# Side-chain replacements in a minibinder against a DUF3224 protein

The target is a bacterial protein containing a DUF3224 domain, and the sequence used here may be only one domain of it. The site is a face of β-strands with neighboring loops, where a 65-residue minibinder sits. All structures and effects on binding described here are computed predictions, not measurements.

Target sequence: MAAPASEPPPPSTPTTAAVTQDRTARGVFELRLTAQPPQAGEAPAQPARTLIHKQFRGDLDASSAGQMLSFRSATPGSAGYVAMERVEGRLAGRSGSFALMHLGEMTRGAPRLSVRVVPDSGTGELSGLSGDMTIEARDGQHVYVFTYRLPGE

Starting binder: MFTKEQVEEIKDAFKKAENPEAKEKVIEAYESFGEEEYQDLLQAFFFYEIFGPKVFYNYLDSLSE

Computed backbone of the complex, before any changes:
């Protein structure tokens, strides 16, 4: 009985650093969203402009400020948003700042979210930071998992 | 633009509503109040659905003078 399992070698792949060098920061954040007043003469209510403030707790001990643009579709539960926010504080004891960029979708109630570090936005001890964040809401809490990398780590 | 008193009235009605459908009806009751104000409440309700009640109440506060 022979079951060949061989495959041709894969093409060149990205570095394996993402698996063995990833670090994880976990915690919660409090979120405050406030309306951004329309400029004089602006007509449409959408895209809506919203100010973001967060206080991260846990392995990321930091605050952030940013802005969101969002659009609600006519179909209930369907919408999209983009956002940018600057985070400043400590990540696993390292001081600095970085920016996050968001792309969020809701399709008839089903969410899909991408949150990533803006390339080369890290400063101080966070210079060279890259990574992505997942966010879940549980019992009125916002829970994050931030998977990140720093140069030489 | 809502007054602070109107925002507190909306919050109170929203807290008393027993389920998501009833909460949505609180928002819908403002459909004829004014187009800009109604759109602000629709935006607030969207944030309630995604981020929960604390974010919603804070956002409502930002809609008043």
């Amino acid at each position: 009985m022979a079951a060949p399992a061989s495959e041709p070698p894969p093409p060149s792949t990205p570095t394996t650093a993402a698996v063995t060098q990833d670090r994880t920061a976990r915690g919660v954040f409090e979120l405050r969203l406030t309306a951004q007043p329309p400029q004089a003469g602006e007509a449409p209510a959408q895209p809506a402009r919203t100010l973001i403030h967060k206080q991260f707790r846990g392995d990321l001990d930091a605050s952030s400020a940013g802005q969101m643009l969002s659009f609600r579709s006519a179909t209930p539960g369907s919408a999209g948003y983009v956002a940018m926010e600057r985070v400043e504080g400590r990540l696993a004891g390292r001081s600095g700042s970085f920016a996050l960029m968001h792309l969020g979708e809701m399709t008839r109630g089903a969410p899909r979210l991408s949150v990533r570090v803006v390339p080369d936005s890290g400063t101080g001890e966070l210079s060279g930071l890259s990574g992505d964040m997942t966010i879940e809401a549980r019992d009125g809490q916002h829970v994050y998992v931030f998977t990140y990398r720093l140069p030489g780590e | 633009m809502f007054t602070k008193e109107q925002v507190e009235e909306i919050k109170d009605a929203f807290k008393k509503a027993e389920n998501p459908e009833a909460k949505e009806k609180v928002i819908e009751a403002y459909e004829s109040f004014g187009e800009e104000e109604y759109q602000d409440l629709l935006q607030a309700f969207f944030f309630y659905e995604i981020f929960g009640p604390k974010v919603f109440y804070n956002y409502l506060d930002s809609l008043s003078e």

The starting binder docks through two helices. On helix 3, Q39 and Q43 hydrogen-bond to target R72, and Q43 also to S70, while F46, F47, I50 and F51 supply nonpolar contacts. On helix 4, V55, Y59 and S62 lie along the target strand spanning L31 to A35. Each mutant is compared with the template, the best design up to that point.

## Q43->A and F51->Y

Carrying Q43->A and F51->Y, the binder is probably much weaker than the template. Q43 rests on target A48 and hydrogen-bonds to S70 and R72, whereas alanine keeps no stable contact. Binder Q39 and F46 also lose their hold on R72. Tyrosine at 51 retains target L31, L33 and H142 but loses M68. Both the missing amide and a hydroxyl in nonpolar surroundings could be costly. The template stays.

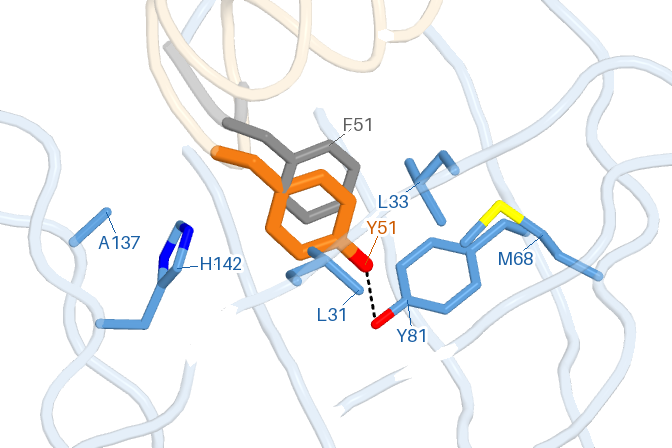
F51->Y beside target L31, L33, M68 and H142, with the old side chain gray, the new one orange and target residues blue. Here and below, any dashes link polar atoms that lie close in one sampled model; the description keeps to bonds found in a majority of the models.

## Q43->A and S62->N

With Q43->A and S62->N in place, the binder plausibly binds far worse, and the pair is dropped. No reliable docked arrangement emerges, so the new contacts are unknown. In the template, S62 touches target T34 and hydrogen-bonds to the backbone of A35. Asparagine may be too long for that bond, while alanine cannot make the bonds of Q43.

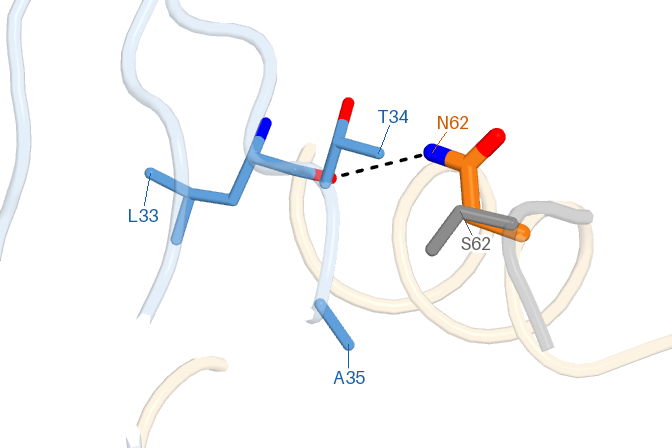
S62->N near target L33, T34 and A35.

## F47->V and Y59->Q

Binding-wise, the F47->V and Y59->Q variant is predicted to be severely impaired, and its placement is uncertain. Template F47 covers target L33, T50 and M68, and Y59 covers L33, T34 and A35. A short valine and a polar glutamine would probably leave much of this surface uncovered. The template keeps both rings.

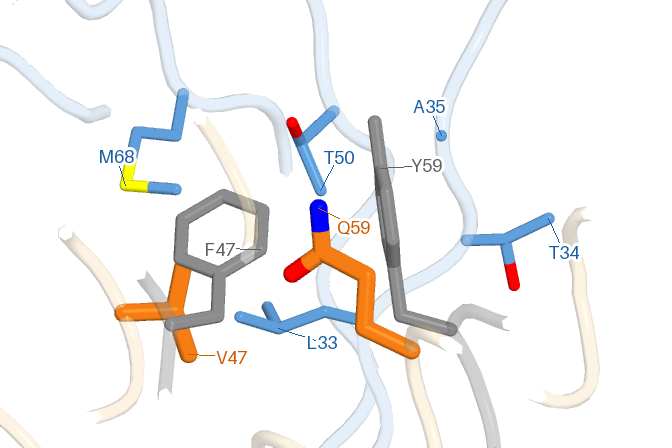
F47->V and Y59->Q with target L33, T34, A35, T50 and M68.

## N58->L and L63->V

Carrying N58->L and L63->V, the binder is probably far weaker, so neither is kept. Both positions lie at the fringe of helix 4. Leucine at 58 turns a glancing contact with target L31 into real packing, and valine at 63 grazes A35 as leucine does. Elsewhere, binder F51 exchanges L31 for Y81, and Q39 and Q43 lose A45 and A48. These shifts do not clearly explain so large a drop.

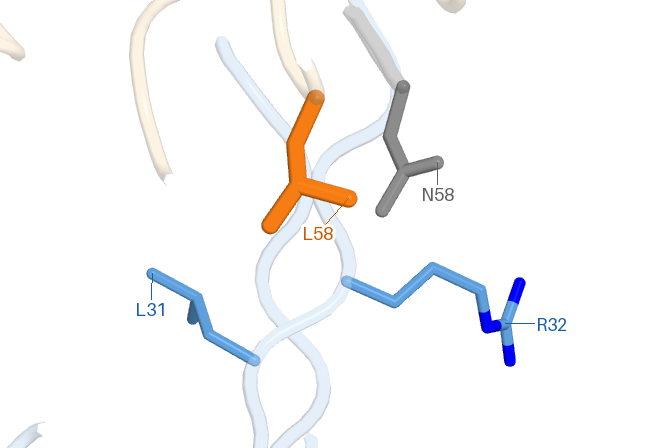
N58->L beside target L31 and R32.

## Q43->Y and F46->M

With Q43->Y and F46->M in place, the binder plausibly binds much worse and has no dependable position on the target. Tyrosine may be too bulky where Q43 bonds to target S70 and R72. Methionine lacks the flat face that F46 lays against R72 and A79. Either could be responsible, and the template stands.

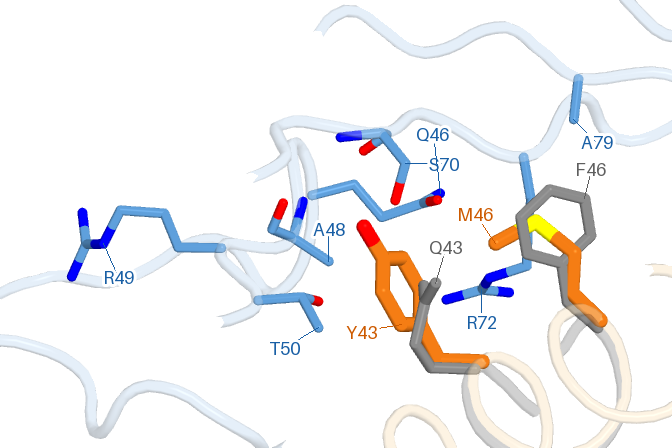
Q43->Y and F46->M, laid onto the earlier design's pose, near target A48, S70, R72 and A79.

## F47->R and Y59->N

Binding-wise, the F47->R and Y59->N variant is expected to be badly impaired, with no trustworthy docking. Arginine would bring a charge to the largely nonpolar patch of target L33, T50 and M68, and asparagine is too small to replace tyrosine along L33 to A35. This again suggests that at least one of the rings matters, without showing which. Both replacements are discarded.

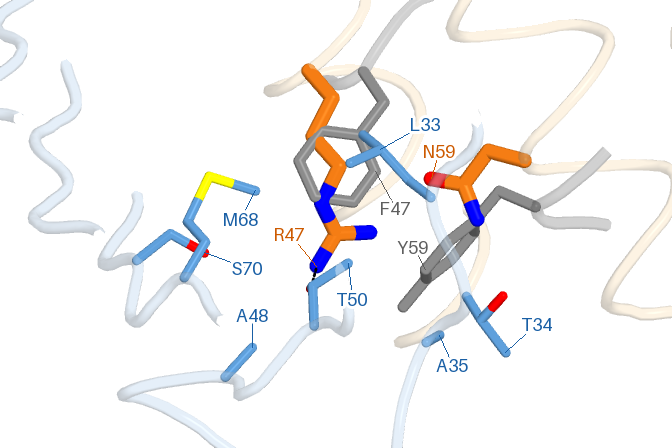
F47->R and Y59->N among target L33, T34, A35, T50 and M68.

## E36->Q and I50->M

Carrying E36->Q and I50->M, the binder is probably stronger than the template. E36 only brushes target P38, but neutral glutamine lies against both P38 and P44. Methionine at 50 keeps isoleucine's contact with M106 and extends to P111, and binder F51 gains Y81. An uncharged side chain may suit the proline-rich loop, and an unbranched one may reach farther, though their contributions cannot be separated. This mutant becomes the template.

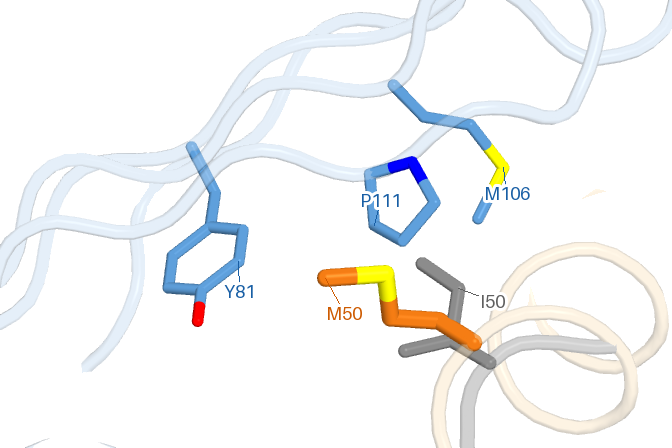
I50->M with target Y81, M106 and P111.

## L42->Y and L63->N

With L42->Y and L63->N in place, the binder plausibly binds far worse. Tyrosine packs against target R72, which L42 hardly reaches, and binder E24 gains a salt bridge to it. However, Q39 and Q43 both lose their hydrogen bonds to R72, and Q36 leaves P38. Asparagine at 63 gives up the faint contact with A35. The ring may disturb the arrangement around R72, but its effect is not isolated. The template is retained.

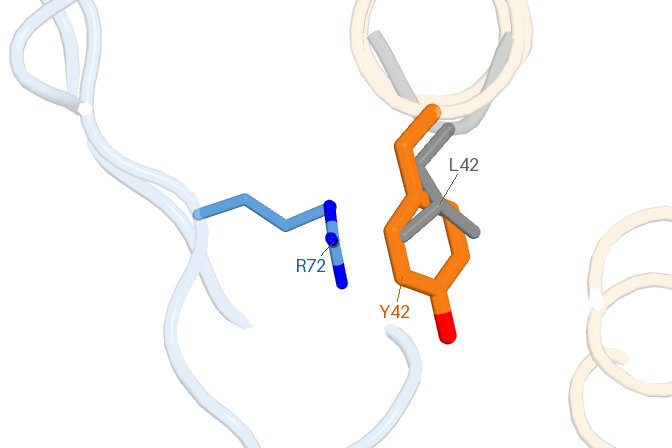
L42->Y beside target R72.

## N58->Q and S62->M

Binding-wise, the N58->Q and S62->M variant is predicted to be strongly impaired and is set aside. Position 58 remains peripheral. Methionine at 62 still touches target T34, but has no hydroxyl to bond to the A35 backbone. Binder Y59 also loses L33, Q43 loses A48 and M50 loses P111. Losing that backbone bond may loosen the seating of helix 4.

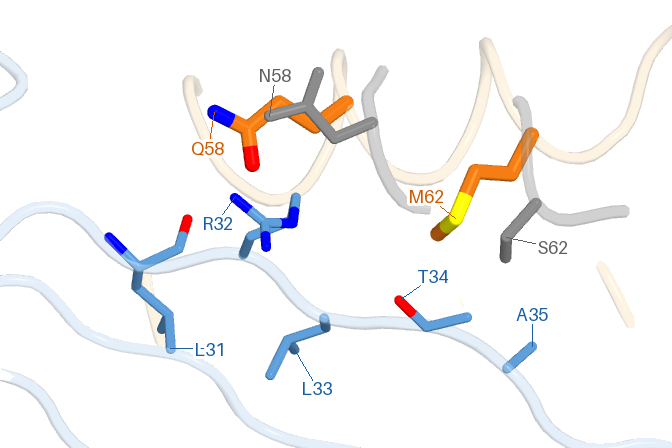
S62->M and N58->Q along target L31 to A35.

## Q39->L and Q43->N

Carrying Q39->L and Q43->N, the binder is probably stronger, and it becomes the new template. Leucine at 39 trades a hydrogen bond to target R72 for nonpolar contact with P44 and A45. The shorter amide at 43 keeps A48 and the bond to S70, also releasing R72. Binder F46 gains S70 and Y81, and Y59 gains T50. The two bonds to R72 thus appear dispensable, perhaps because closer packing compensates for them.

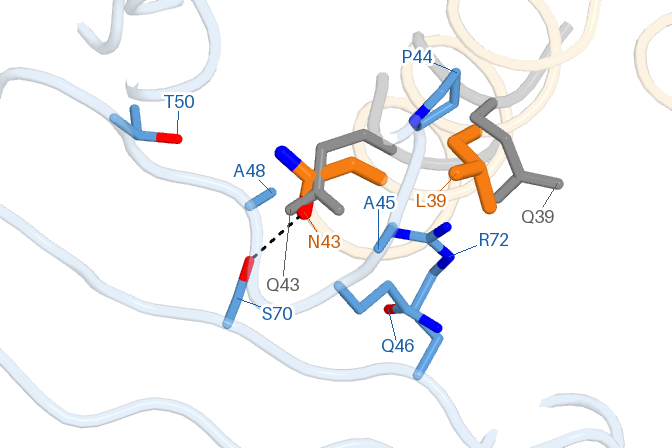
Q39->L and Q43->N near target P44, A45, A48, S70 and R72.

## N58->Q and S62->T

With N58->Q and S62->T in place, the binder plausibly binds about as well as the template, which stays. Threonine preserves serine's contact with target T34 and its bond to the A35 backbone. Glutamine at 58 now reaches R32 and bonds to the L33 backbone, with no evident net gain. Since N58->Q also accompanied S62->M, methionine is the likelier cause of that earlier drop, although the templates differ.

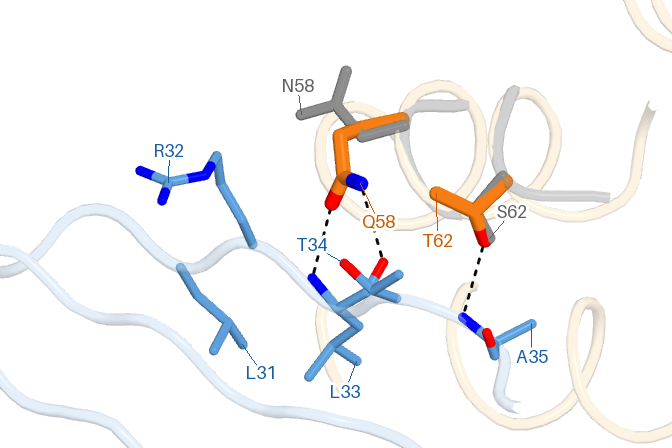
S62->T and N58->Q beside target R32, L33, T34 and A35.

## L39->F and Y59->H

Binding-wise, the L39->F and Y59->H variant is modelled as heavily impaired. Phenylalanine shifts from target P44 and A45 to A45 and Q46. Histidine keeps A35 and bonds to the L33 backbone, but loses tyrosine's packing against L33, T34 and T50. One hydrogen bond may be poor compensation for that coverage, though the shift at 39 could also contribute. Neither is carried forward.

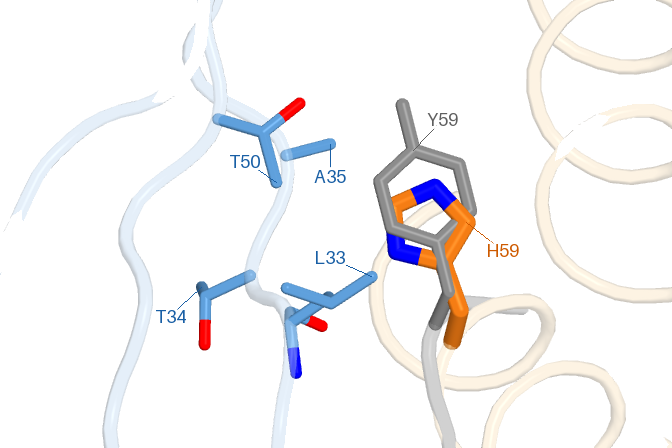
Y59->H with target L33, T34, A35 and T50.

## E35->L and L42->Q

Carrying E35->L and L42->Q, the binder is probably little different from the template. Leucine at 35 rests on target P44 just as glutamate does. L42 packs against R72 in this template, whereas glutamine only skims it. Both positions seem to tolerate these changes, unless two effects cancel. The template is unchanged.

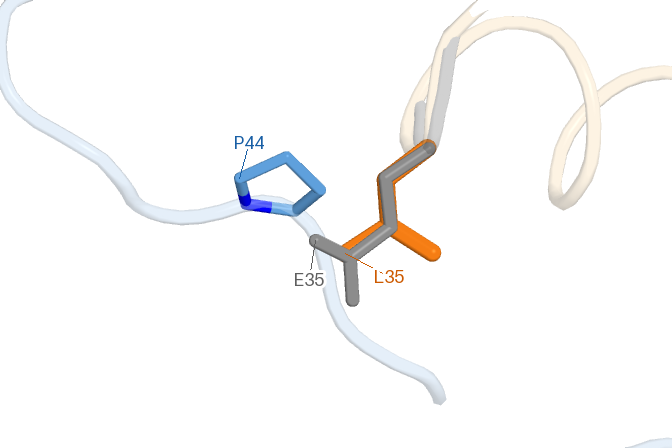
E35->L beside target P44.

## L42->M and S62->V

With L42->M and S62->V in place, the binder plausibly binds much worse, and both are dropped. Methionine scarcely meets target R72, much like the tolerated glutamine, so suspicion falls on position 62. Valine resembles threonine in shape but lacks the hydroxyl, and it loses both the A35 backbone bond and the T34 contact. Binder E35, N43 and E49 also lose contacts, suggesting a wider shift.

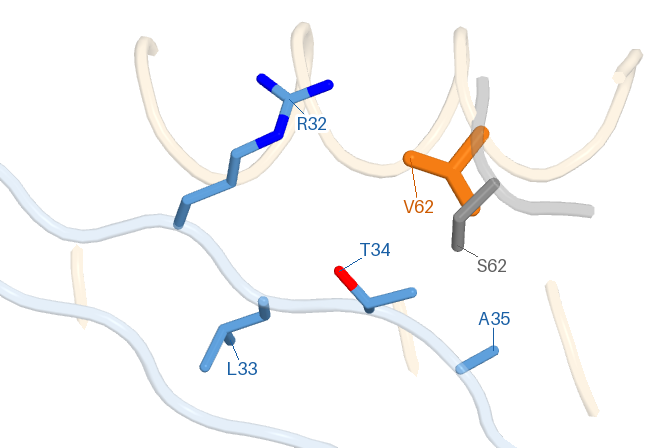
S62->V near target R32, L33, T34 and A35.

## F46->L and L63->Y

Binding-wise, the F46->L and L63->Y variant is predicted to be greatly impaired. F46 spans target S70, R72, A79, Y81 and M106, of which leucine keeps only A79 and M106. Tyrosine at 63 settles on A35, where leucine makes slight contact, and binder E49 forms a salt bridge with R72. These gains apparently fail to offset the lost ring, though position 63 may share the blame. The template stays.

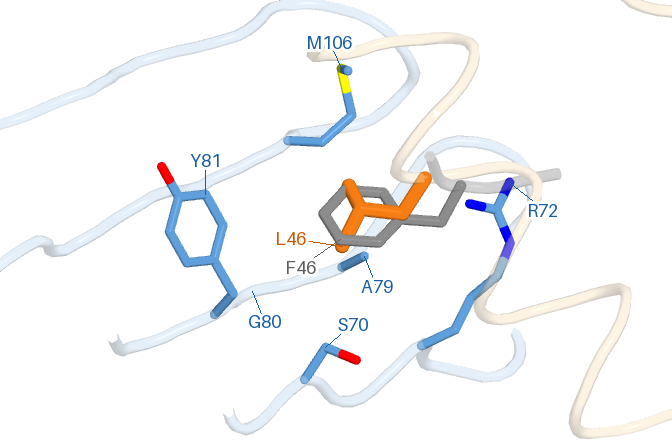
F46->L among target S70, R72, A79, Y81 and M106.

## N43->W and E49->N

Carrying N43->W and E49->N, the binder is probably far weaker, and the template holds. Tryptophan spreads over target A48, S70, F71, R72 and A79 but lacks asparagine's bond to S70. Binder F46 loses S70 and Y81, and F47 loses T50, as though the large ring wedges its neighbors away. Asparagine at 49 also gives up glutamate's contact with M106.

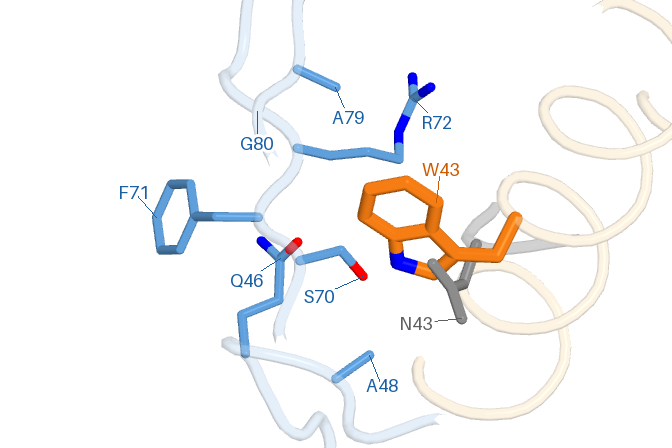
N43->W among target A48, S70, F71, R72 and A79.

## The best design

The best design carries E36->Q, Q39->L, Q43->N and I50->M. It is predicted to bind better than the starting binder, with a confidently modelled interface.

Final binder: MFTKEQVEEIKDAFKKAENPEAKEKVIEAYESFGEQEYLDLLNAFFFYEMFGPKVFYNYLDSLSE

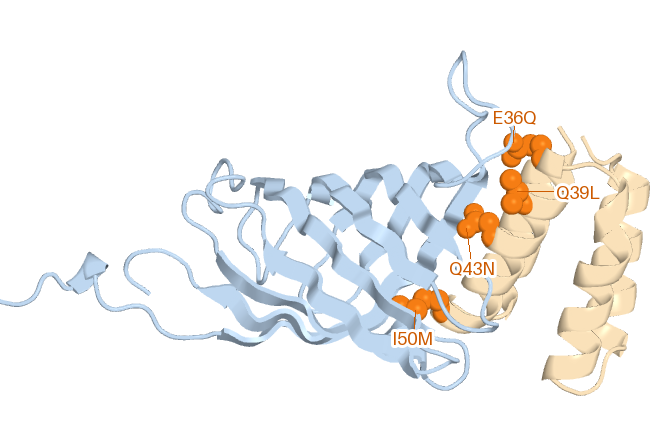
The whole final complex, with the target pale blue, the binder pale orange and side chains that differ from the start as orange spheres.

## What the predictions favor

Every mutant changes two residues, so preferences at single positions remain inferences. The predictions favor an aromatic core on the binder: F46 over target S70, R72, A79 and Y81, F47 and F51 around L33 and M68, and Y59 along L33 to A35. Binder V55 adds nonpolar contact with L31 and L33, and K54 forms a salt bridge with target E30, though neither is varied.

Two polar anchors flank this core. Binder position 43 favors an amide, asparagine or glutamine, that bonds to target S70. Position 62 favors serine or threonine, whose hydroxyl bonds to the A35 backbone. Toward the edges, the favored design places uncharged Q36 and L39 against the loop around target P44, and a flexible M50 against M106 and P111.

The predictions argue against smaller or more polar replacements for the core rings, alanine or bulky aromatics at 43, and loss of the hydroxyl at 62. Extra contacts at 42, 58 or 63, or new salt bridges to target R72, bring no predicted gain in the combinations tried.